Nanobody mutations at the interface with an I36 peptidase inhibitor

The starting design is a 117-residue nanobody that sits against a largely aromatic patch of strands and loops on its target, a family I36 peptidase inhibitor from Actinomycetes. All structures and binding outcomes here are in silico predictions from a model of the interface, not measurements.

Target: MASAPGASAAGSAASDEPWPPGNCPQGSFCVWPNWATIPDPAPTEPPSVVTNQDWTGKAPALTYYNYTSRNADLGYLYTLPDGSQRPNTFCVPAHQGNIFYLPVEVTKVTFRDSAC

Starting nanobody: QLQLVESGGGLVQAGGSLRLSCTASGSFYDMGWFRQGPGKEREFVAVIPWFDGNTYYVDSVKGRFTISRDNAKNTLYLQMNSLKSEDTAVYYCAAGDDFATPEGLYWGKGTRVTVSS

Folding the sequences together gives this model.
Amino acid sequence: MASAPGASAAGSAASDEPWPPGNCPQGSFCVWPNWATIPDPAPTEPPSVVTNQDWTGKAPALTYYNYTSRNADLGYLYTLPDGSQRPNTFCVPAHQGNIFYLPVEVTKVTFRDSAC
Amino acid sequence: QLQLVESGGGLVQAGGSLRLSCTASGSFYDMGWFRQGPGKEREFVAVIPWFDGNTYYVDSVKGRFTISRDNAKNTLYLQMNSLKSEDTAVYYCAAGDDFATPEGLYWGKGTRVTVSS
């Protein structure tokens, strides 16, 4: 019986991606200045960051997606009530993405070989 | 130590309104609301940052929900109008000094909202 082809297709396709990558190219870490509509796919607007290697800069951010095979540290600036900015960093596992709950400025993407 | 206590949940018919409150035991920079529907993951609803006066909402509630706060009372509000059955959820108050990501948040125990058709 030919039930195996359906199982094989399910195990290898882009449908296994936890979050549809949208216009983020495979192999890139992407950041957008727009929110993804939860649970919908990544924003349709152009990403503000597209990188396959360590990156430094300053870009407005509301959505990120790690469409690489590596874990990455994402650095950002959060503005405090007195107007000062505090840097913060967290690890984004391979093939995962999420939103920021309010606008920040991302400043760094650093790929790592270690687990988050 | 830190406590966030929500109130105001209940049963309401579609098209109706409810106002949720959250009282904090301490001061925070940012406050917001999340919700968790039956069988779903907890999702962001709205945030009101301390300093810039702007409010931010998930698209599905824009125009229907209004977040506000009374800093003198350490109290956060969510006015929910034009309620729909898909708004049925436990609503959680959240607070922190970095509301940008979930790792920096403290959570209340939740208040249940049920919207009947």
């Amino acid at each position: 019986m030919a039930s195996a082809p359906g199982a094989s297709a399910a195990g290898s396709a882009a449908s296994d991606e936890p979050w549809p990558p949208g216009n983020c190219p495979q192999g890139s870490f992407c950041v957008w200045p727009n929110w993804a509509t939860i649970p919908d796919p990544a924003p349709t607007e152009p990403p503000s960051v597209v990188t396959n290697q360590d990156w430094t800069g300053k870009a407005p951010a509301l959505t990120y997606y790690n469409y690489t095979s590596r874990n990455a540290d994402l650095g950002y600036l959060y503005t405090l009530p007195d107007g000062s900015q505090r840097p913060n960093t967290f690890c984004v596992p391979a093939h995962q993405g999420n939103i920021f709950y309010l606008p920040v400025e991302v400043t760094k993407v650093t790929f790592r070989d270690s687990a988050c | 130590q830190l406590q966030l206590v929500e109130s105001g949940g209940g049963l309401v018919q579609a098209g109706g309104s409810l106002r949720l409150s959250c009282t904090a035991s301490g001061s925070f920079y940012d406050m917001g609301w999340f919700r968790q529907g039956p069988g779903k993951e907890r999702e962001f609803v709205a945030v009101i940052p301390w300093f810039d006066g702007n409010t931010y909402y998930v698209d599905s509630v824009k125009g229907r929900f209004t977040i506000s706060r009374d800093n003198a009372k350490n109290t956060l509000y969510l006015q929910m109008n034009s309620l729909k059955s898909e708004d049925t959820a436990v609503y959680y108050c959240a607070a922190g000094d970095d509301f940008a990501t979930p790792e920096g948040l403290y959570w209340g125990k939740g208040t249940r909202v049920t919207v009947s058709s």

Numbering is sequential along each chain, not by an antibody scheme. In the binder's CDR3 loop, D98 hydrogen bonds to target Y76 and N88, A100 pairs its backbone with that of target Y101, and T101 lies against target Y76, F90 and F100. Binder F34, F44, F99 and P102 gather around target Y101. Elsewhere, binder D30 hydrogen bonds to target Y78, and binder Y56 rests on target W35, L102 and P103. Each mutant is made from, and compared with, the best design so far, and all mutations are in the binder.

F51S/F99P/A100S underperforms the starting design in silico. It removes the F99 ring from target Y101, puts a polar serine where A100 meets target Y76, and shrinks F51, which only grazes target T79. The mutant cannot be placed reliably, and the blame cannot be divided.

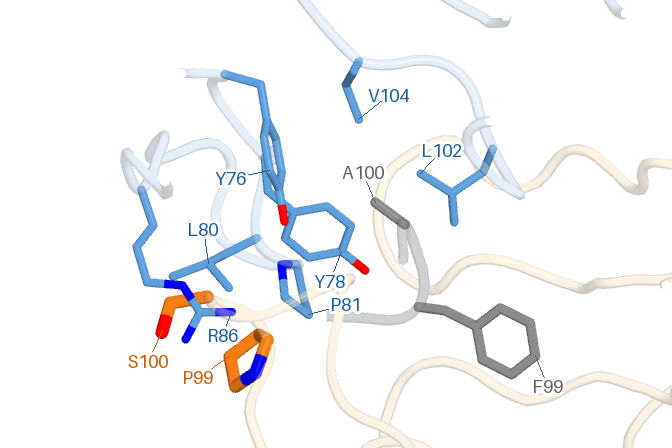
A100S and F99P laid onto the earlier pose near target Y76, Y78 and L102, with old side chains gray, new ones orange and target residues blue. Dashes in these pictures mark polar contacts in a single prediction; the text counts only contacts that most of the models share.

Y29D leaves the modelled interface essentially unchanged. Tyrosine and aspartate both lie against target P81, which suggests that this contact has little need of an aromatic ring. The tyrosine stays.

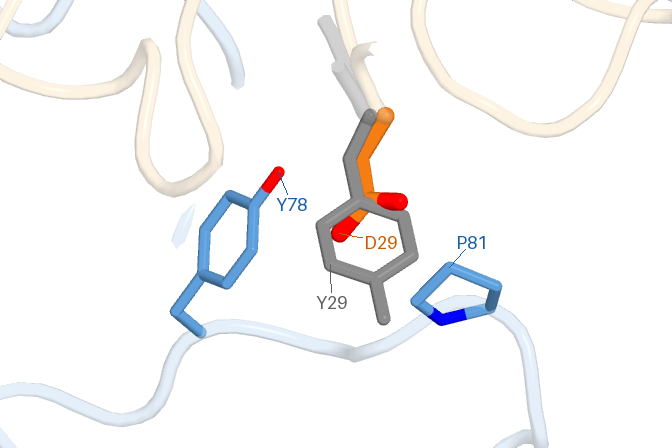
Y29D beside target Y78 and P81.

For A100G, the predicted effect is negative. Alanine touches target Y76 while bonding to the backbone of target Y101, and the glycine mutant has no dependable pose. Glycine could make the same hydrogen bond in principle, so the likely cost is the missing methyl group or a floppier loop.

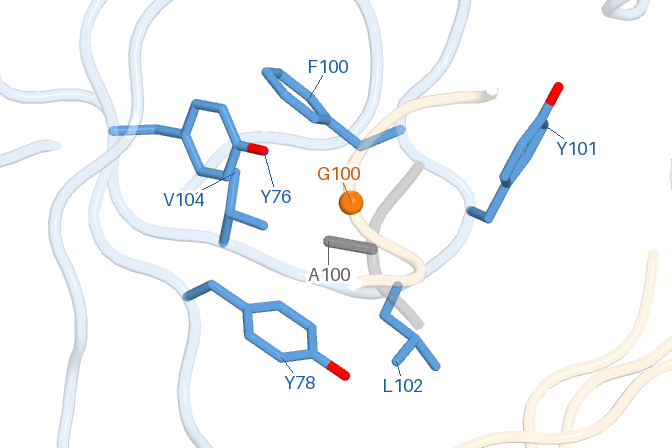
A100G among target Y76, Y78, F100 and Y101.

With A100K/P102L, the modelled interface deteriorates. A long, charged lysine may not fit where alanine meets target Y76, and leucine gives up the rigid proline ring that lies on target Y101. The pose is too uncertain to check either idea.

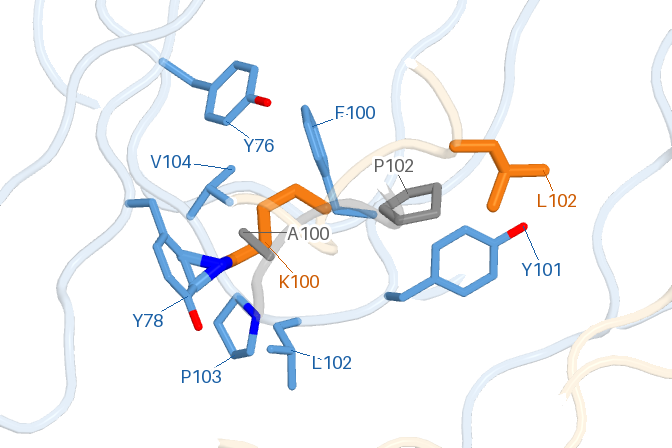
A100K and P102L near target Y76, F100 and Y101.

V47F/P102I underperforms in silico. Binder V47 normally contacts target L102, and binder P102 the adjacent target Y101. Both replacements are hydrophobic but bulkier, so crowding is plausible, though no trustworthy pose shows it.

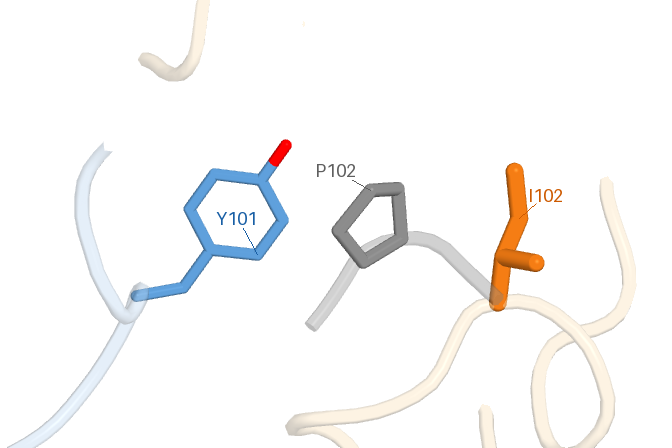
P102I laid onto the earlier pose beside target Y101.

T101R improves the modelled interface greatly and is carried forward. Arginine meets the same target rings as threonine, Y76, F90 and F100, but its long chain and flat, positive guanidinium probably cover them better and allow cation–π interactions. Its neighbors adjust too: binder F99 gains a backbone hydrogen bond to target Y78, and binder A100 trades target Y76 for Y78 and F100. Binder Y29 leaves target P81.

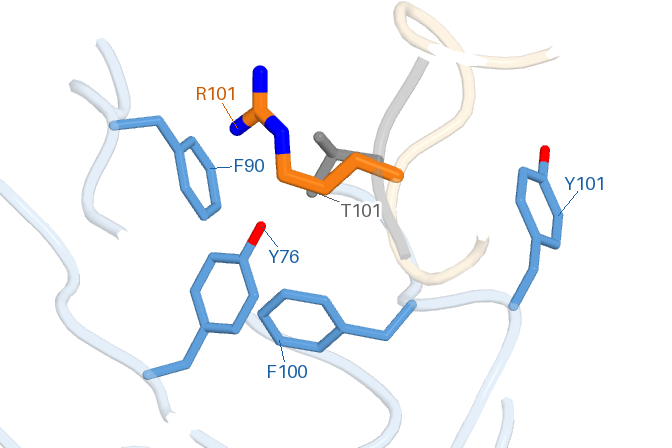
T101R with target Y76, F90, F100 and Y101.

The predicted effect of F28P/D98E/R101W is strongly negative. Tryptophan replaces the arginine on the target's aromatic cluster, and glutamate lengthens the side chain that bonds to target Y76 and N88. Binder F28 only brushes target P81, though a proline there could reshape its loop. With no credible pose, any of these could be responsible.

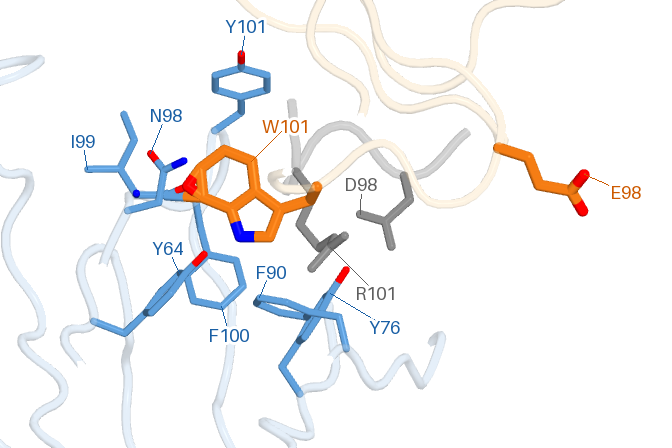
R101W and D98E near target Y76, F90 and F100.

R101E makes the modelled interface deteriorate sharply. Where arginine lies across target Y76, F90 and F100, glutamate only skims Y76 and F90, and the backbone bond from binder F99 to target Y78 disappears. A carboxylate is probably a poor partner for electron-rich ring faces.

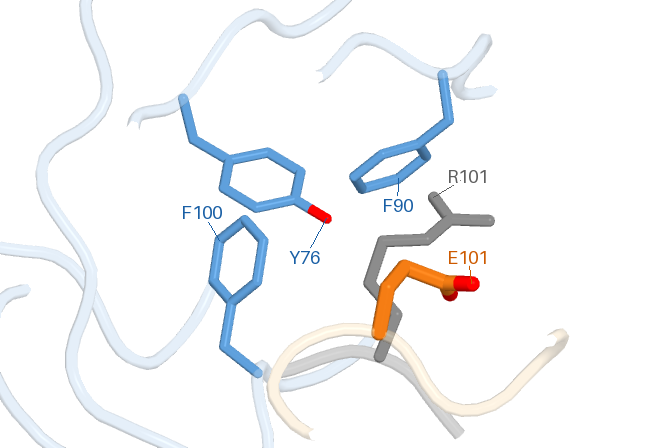
R101E beside target Y76, F90 and F100.

In silico, F51S/R101G/P102I underperforms the best design so far. All three positions loosen their hold: serine loses most of F51's contact with target T79, P81 and G83, glycine has no side chain to offer the aromatic cluster, and isoleucine hardly reaches target Y101. A new contact between binder P49 and target L102 apparently does not compensate.

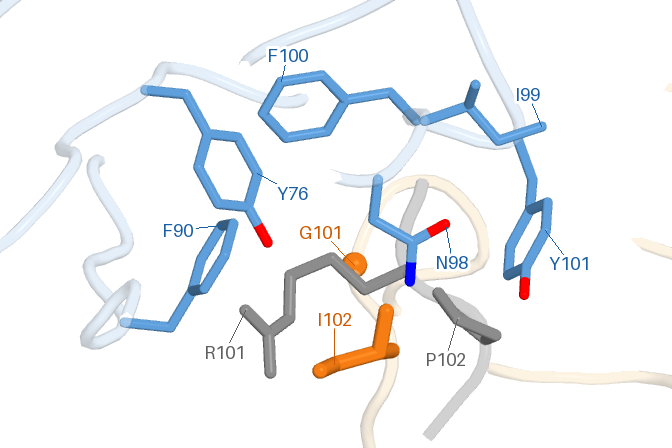
R101G and P102I with target Y76, F90, F100 and Y101.

F99W/R101K has a negative predicted effect. Tryptophan keeps the contacts of F99 and adds packing against target Y78, whereas lysine keeps target F90 but loses Y76 and F100. That hints that positive charge cannot substitute for arginine's flat end, although the lysine is not tested alone.

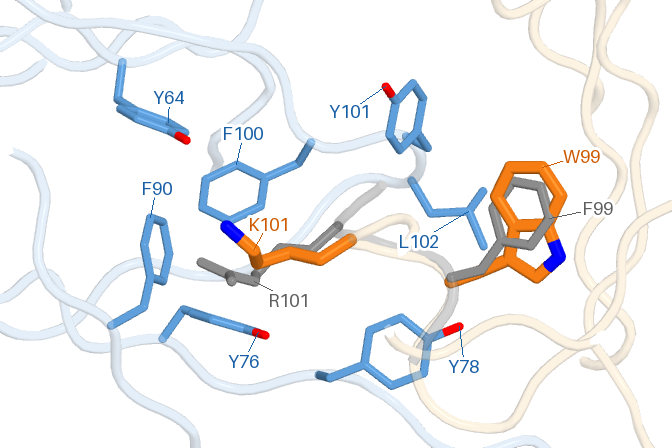
F99W and R101K among target Y76, Y78, F90 and Y101.

F99L/A100I underperforms by a wide margin in silico. Leucine removes an aromatic partner of target Y101 and L102, while β-branched isoleucine may be too wide for alanine's place against target Y78 and F100. No reliable pose emerges to separate these possibilities.

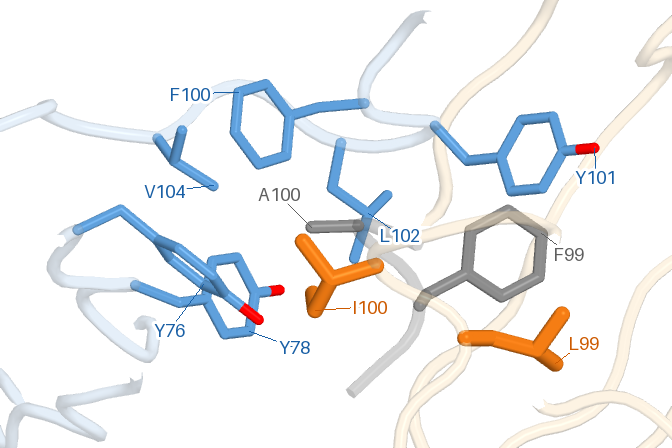
A100I and F99L near target Y78, F100, Y101 and L102.

The modelled interface deteriorates severely with A100M/P102V/L105Q. All three original residues engage target Y101, the alanine through its backbone and the others through packing. Changing their size, rigidity and polarity together plausibly disrupts that arrangement, but the mutant's placement is unresolved.

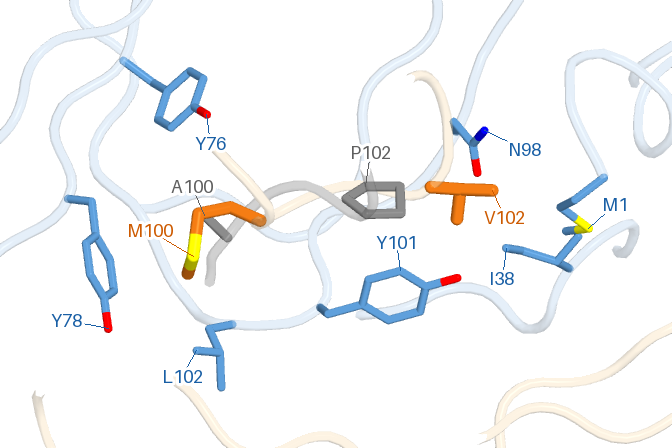
A100M and P102V near target Y76, Y78 and Y101.

For D98W, the predicted effect is strongly negative. Tryptophan lies against target Y78, R86 and N88 but forfeits aspartate's hydrogen bonds to target Y76 and N88. Binder F99 also loses its backbone bond, and binder A100 its packing, while binder Y29 picks up target L80 and P81. The large indole seems to make its contacts at the expense of the adjoining loop.

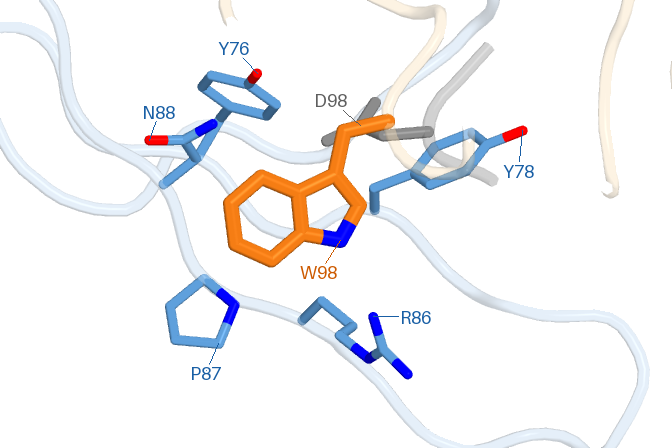
D98W with target Y76, Y78, R86 and N88.

D98Y/F99Y/P102M outperforms the best design so far in silico and takes its place. Binder Y98 gives up aspartate's hydrogen bonds to rest on target P81, so those bonds are evidently dispensable in this setting. Binder Y99 now lies on target Y78, with its backbone bond switched to target Y76, and binder M102 reaches target N98 and I99. Target Y101 exchanges binder F34 and F44 for binder D30, whose hydrogen bond moves over from target Y78. This looks like a joint rearrangement, and no single mutation can take the credit.

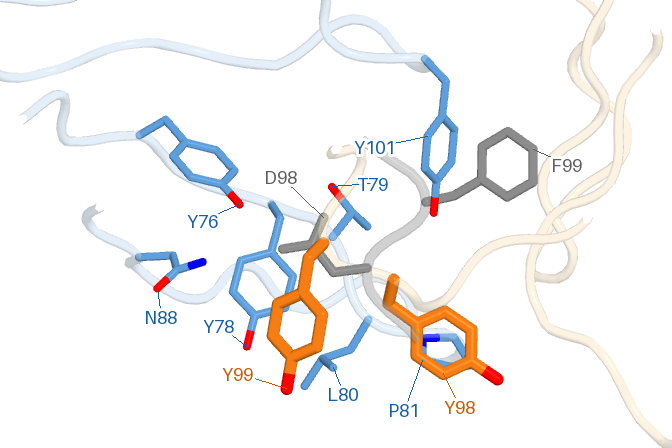
D98Y and F99Y among target Y76, Y78, P81 and N88.

With P49R/M102I, the modelled interface improves, and both mutations are kept. Isoleucine holds on to target N98 and I99 and adds target Y101, while arginine touches target L102 just as proline does. Binder D30 loses its hydrogen bond to target Y101. Fuller packing by isoleucine is a plausible reason for the gain, but the arginine may contribute as well.

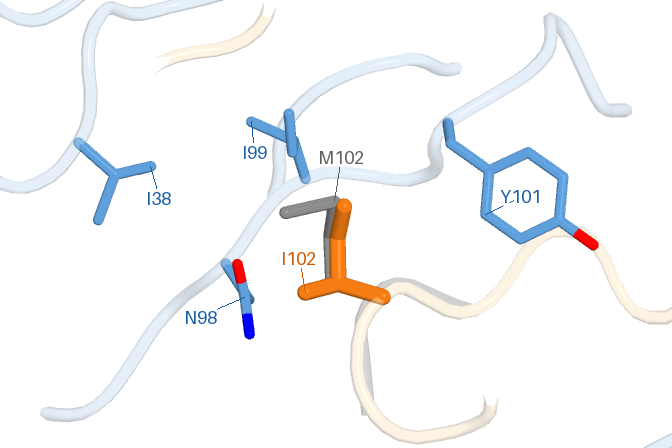
M102I beside target I38, N98, I99 and Y101.

R101N underperforms heavily in silico. Of arginine's target partners, Y76, F90 and F100, the short, neutral asparagine retains only F90. Binder Y98 and Y99 also slip from target Y78 toward R86, which suggests that arginine helps hold the loop in register.

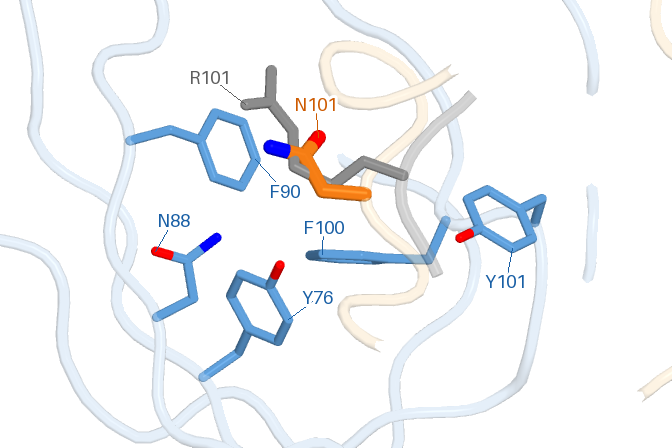
R101N near target Y76, F90 and F100.

The predicted effect of Y29N/Y98F/A100L is negative. The binder shifts: asparagine lets go of target P81, and phenylalanine meets target Y101 and L102 instead of Y78 and L80. Leucine touches target Y78 but lacks alanine's backbone pairing with target Y101. Its bulk may push the backbones apart, though the other mutations could also drive the shift.

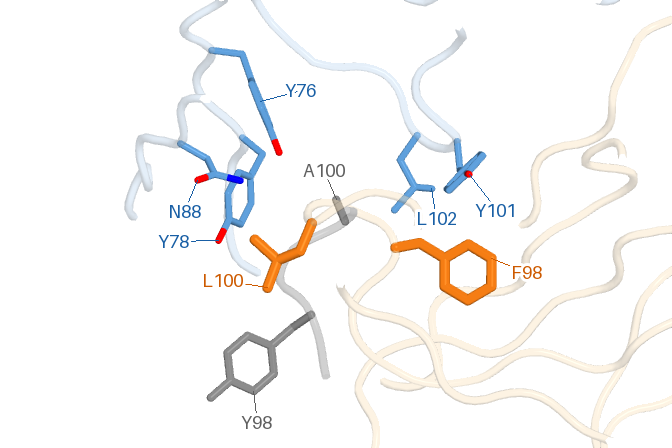
Y98F and A100L near target Y78, Y101 and L102, with the old binder laid onto the new pose.

G96R/E103H causes a large deterioration in the modelled interface. Binder G96 sits just within reach of target Y101, where an arginine may lack room, and histidine replaces the glutamate that hydrogen bonds to target N88. The mutant finds no convincing pose, so both explanations are tentative.

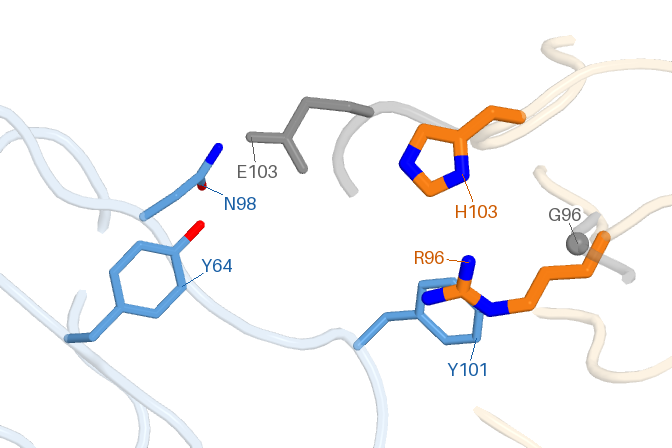
G96R and E103H laid onto the earlier pose near target Y64, N98 and Y101.

F51S/Y99P has a strongly negative predicted effect. The mutated residues' own contacts do not explain it, since serine still meets target T79 and proline keeps both the backbone bond to target Y76 and the contact with target Y78. The binder moves, however, taking its Y98 off target Y78 and L80 and its I102 off target N98. Proline's restricted backbone may be disturbing the loop.

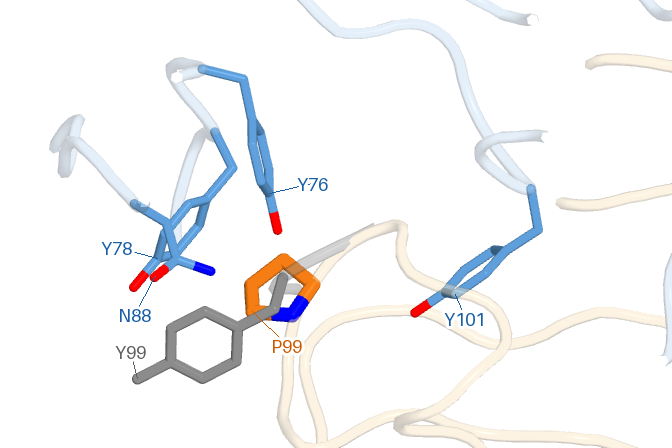
Y99P with target Y76, Y78, N88 and Y101.

The best design overall is P49R/D98Y/F99Y/T101R/P102I, which far outperforms the start in silico and has a confidently predicted interface.

Final nanobody: QLQLVESGGGLVQAGGSLRLSCTASGSFYDMGWFRQGPGKEREFVAVIRWFDGNTYYVDSVKGRFTISRDNAKNTLYLQMNSLKSEDTAVYYCAAGDYYARIEGLYWGKGTRVTVSS

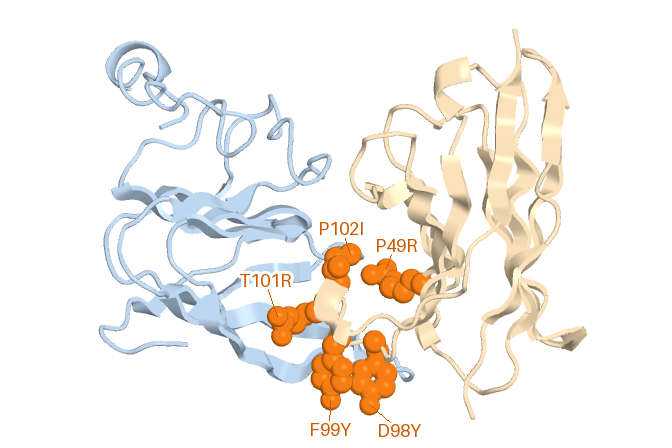
The final complex, with the target pale blue, the binder pale orange and side chains that differ from the start as orange spheres.

Against this target, the predictions most clearly favor arginine at binder position 101, spread over target Y76, F90 and F100. Threonine, glutamate and asparagine all do far worse in direct comparisons, and mutants containing lysine, glycine or tryptophan there also lose. At binder position 100 they favor alanine, apparently small enough to permit backbone pairing with target Y101 while still offering a methyl group. Glycine underperforms alone, as does every combination with a larger residue there.

Around that core, the favored arrangement has tyrosines at binder positions 98 and 99 against target Y78, a hydrophobic side chain at 102 reaching target N98, I99 and Y101, and glutamate at 103 bonding to target N88. These preferences come from combined mutations and may depend on context, since isoleucine at 102 also appears in losing mutants. Binder F44, V47 and Y56 supply hydrophobic cover for target W35 and L102, while position 29 tolerates aspartate in the starting design. The predictions argue against tryptophan at binder position 98 and, less directly, proline at 99, and more generally against changes that add a local contact while pulling the rest of CDR3 off the target's rings.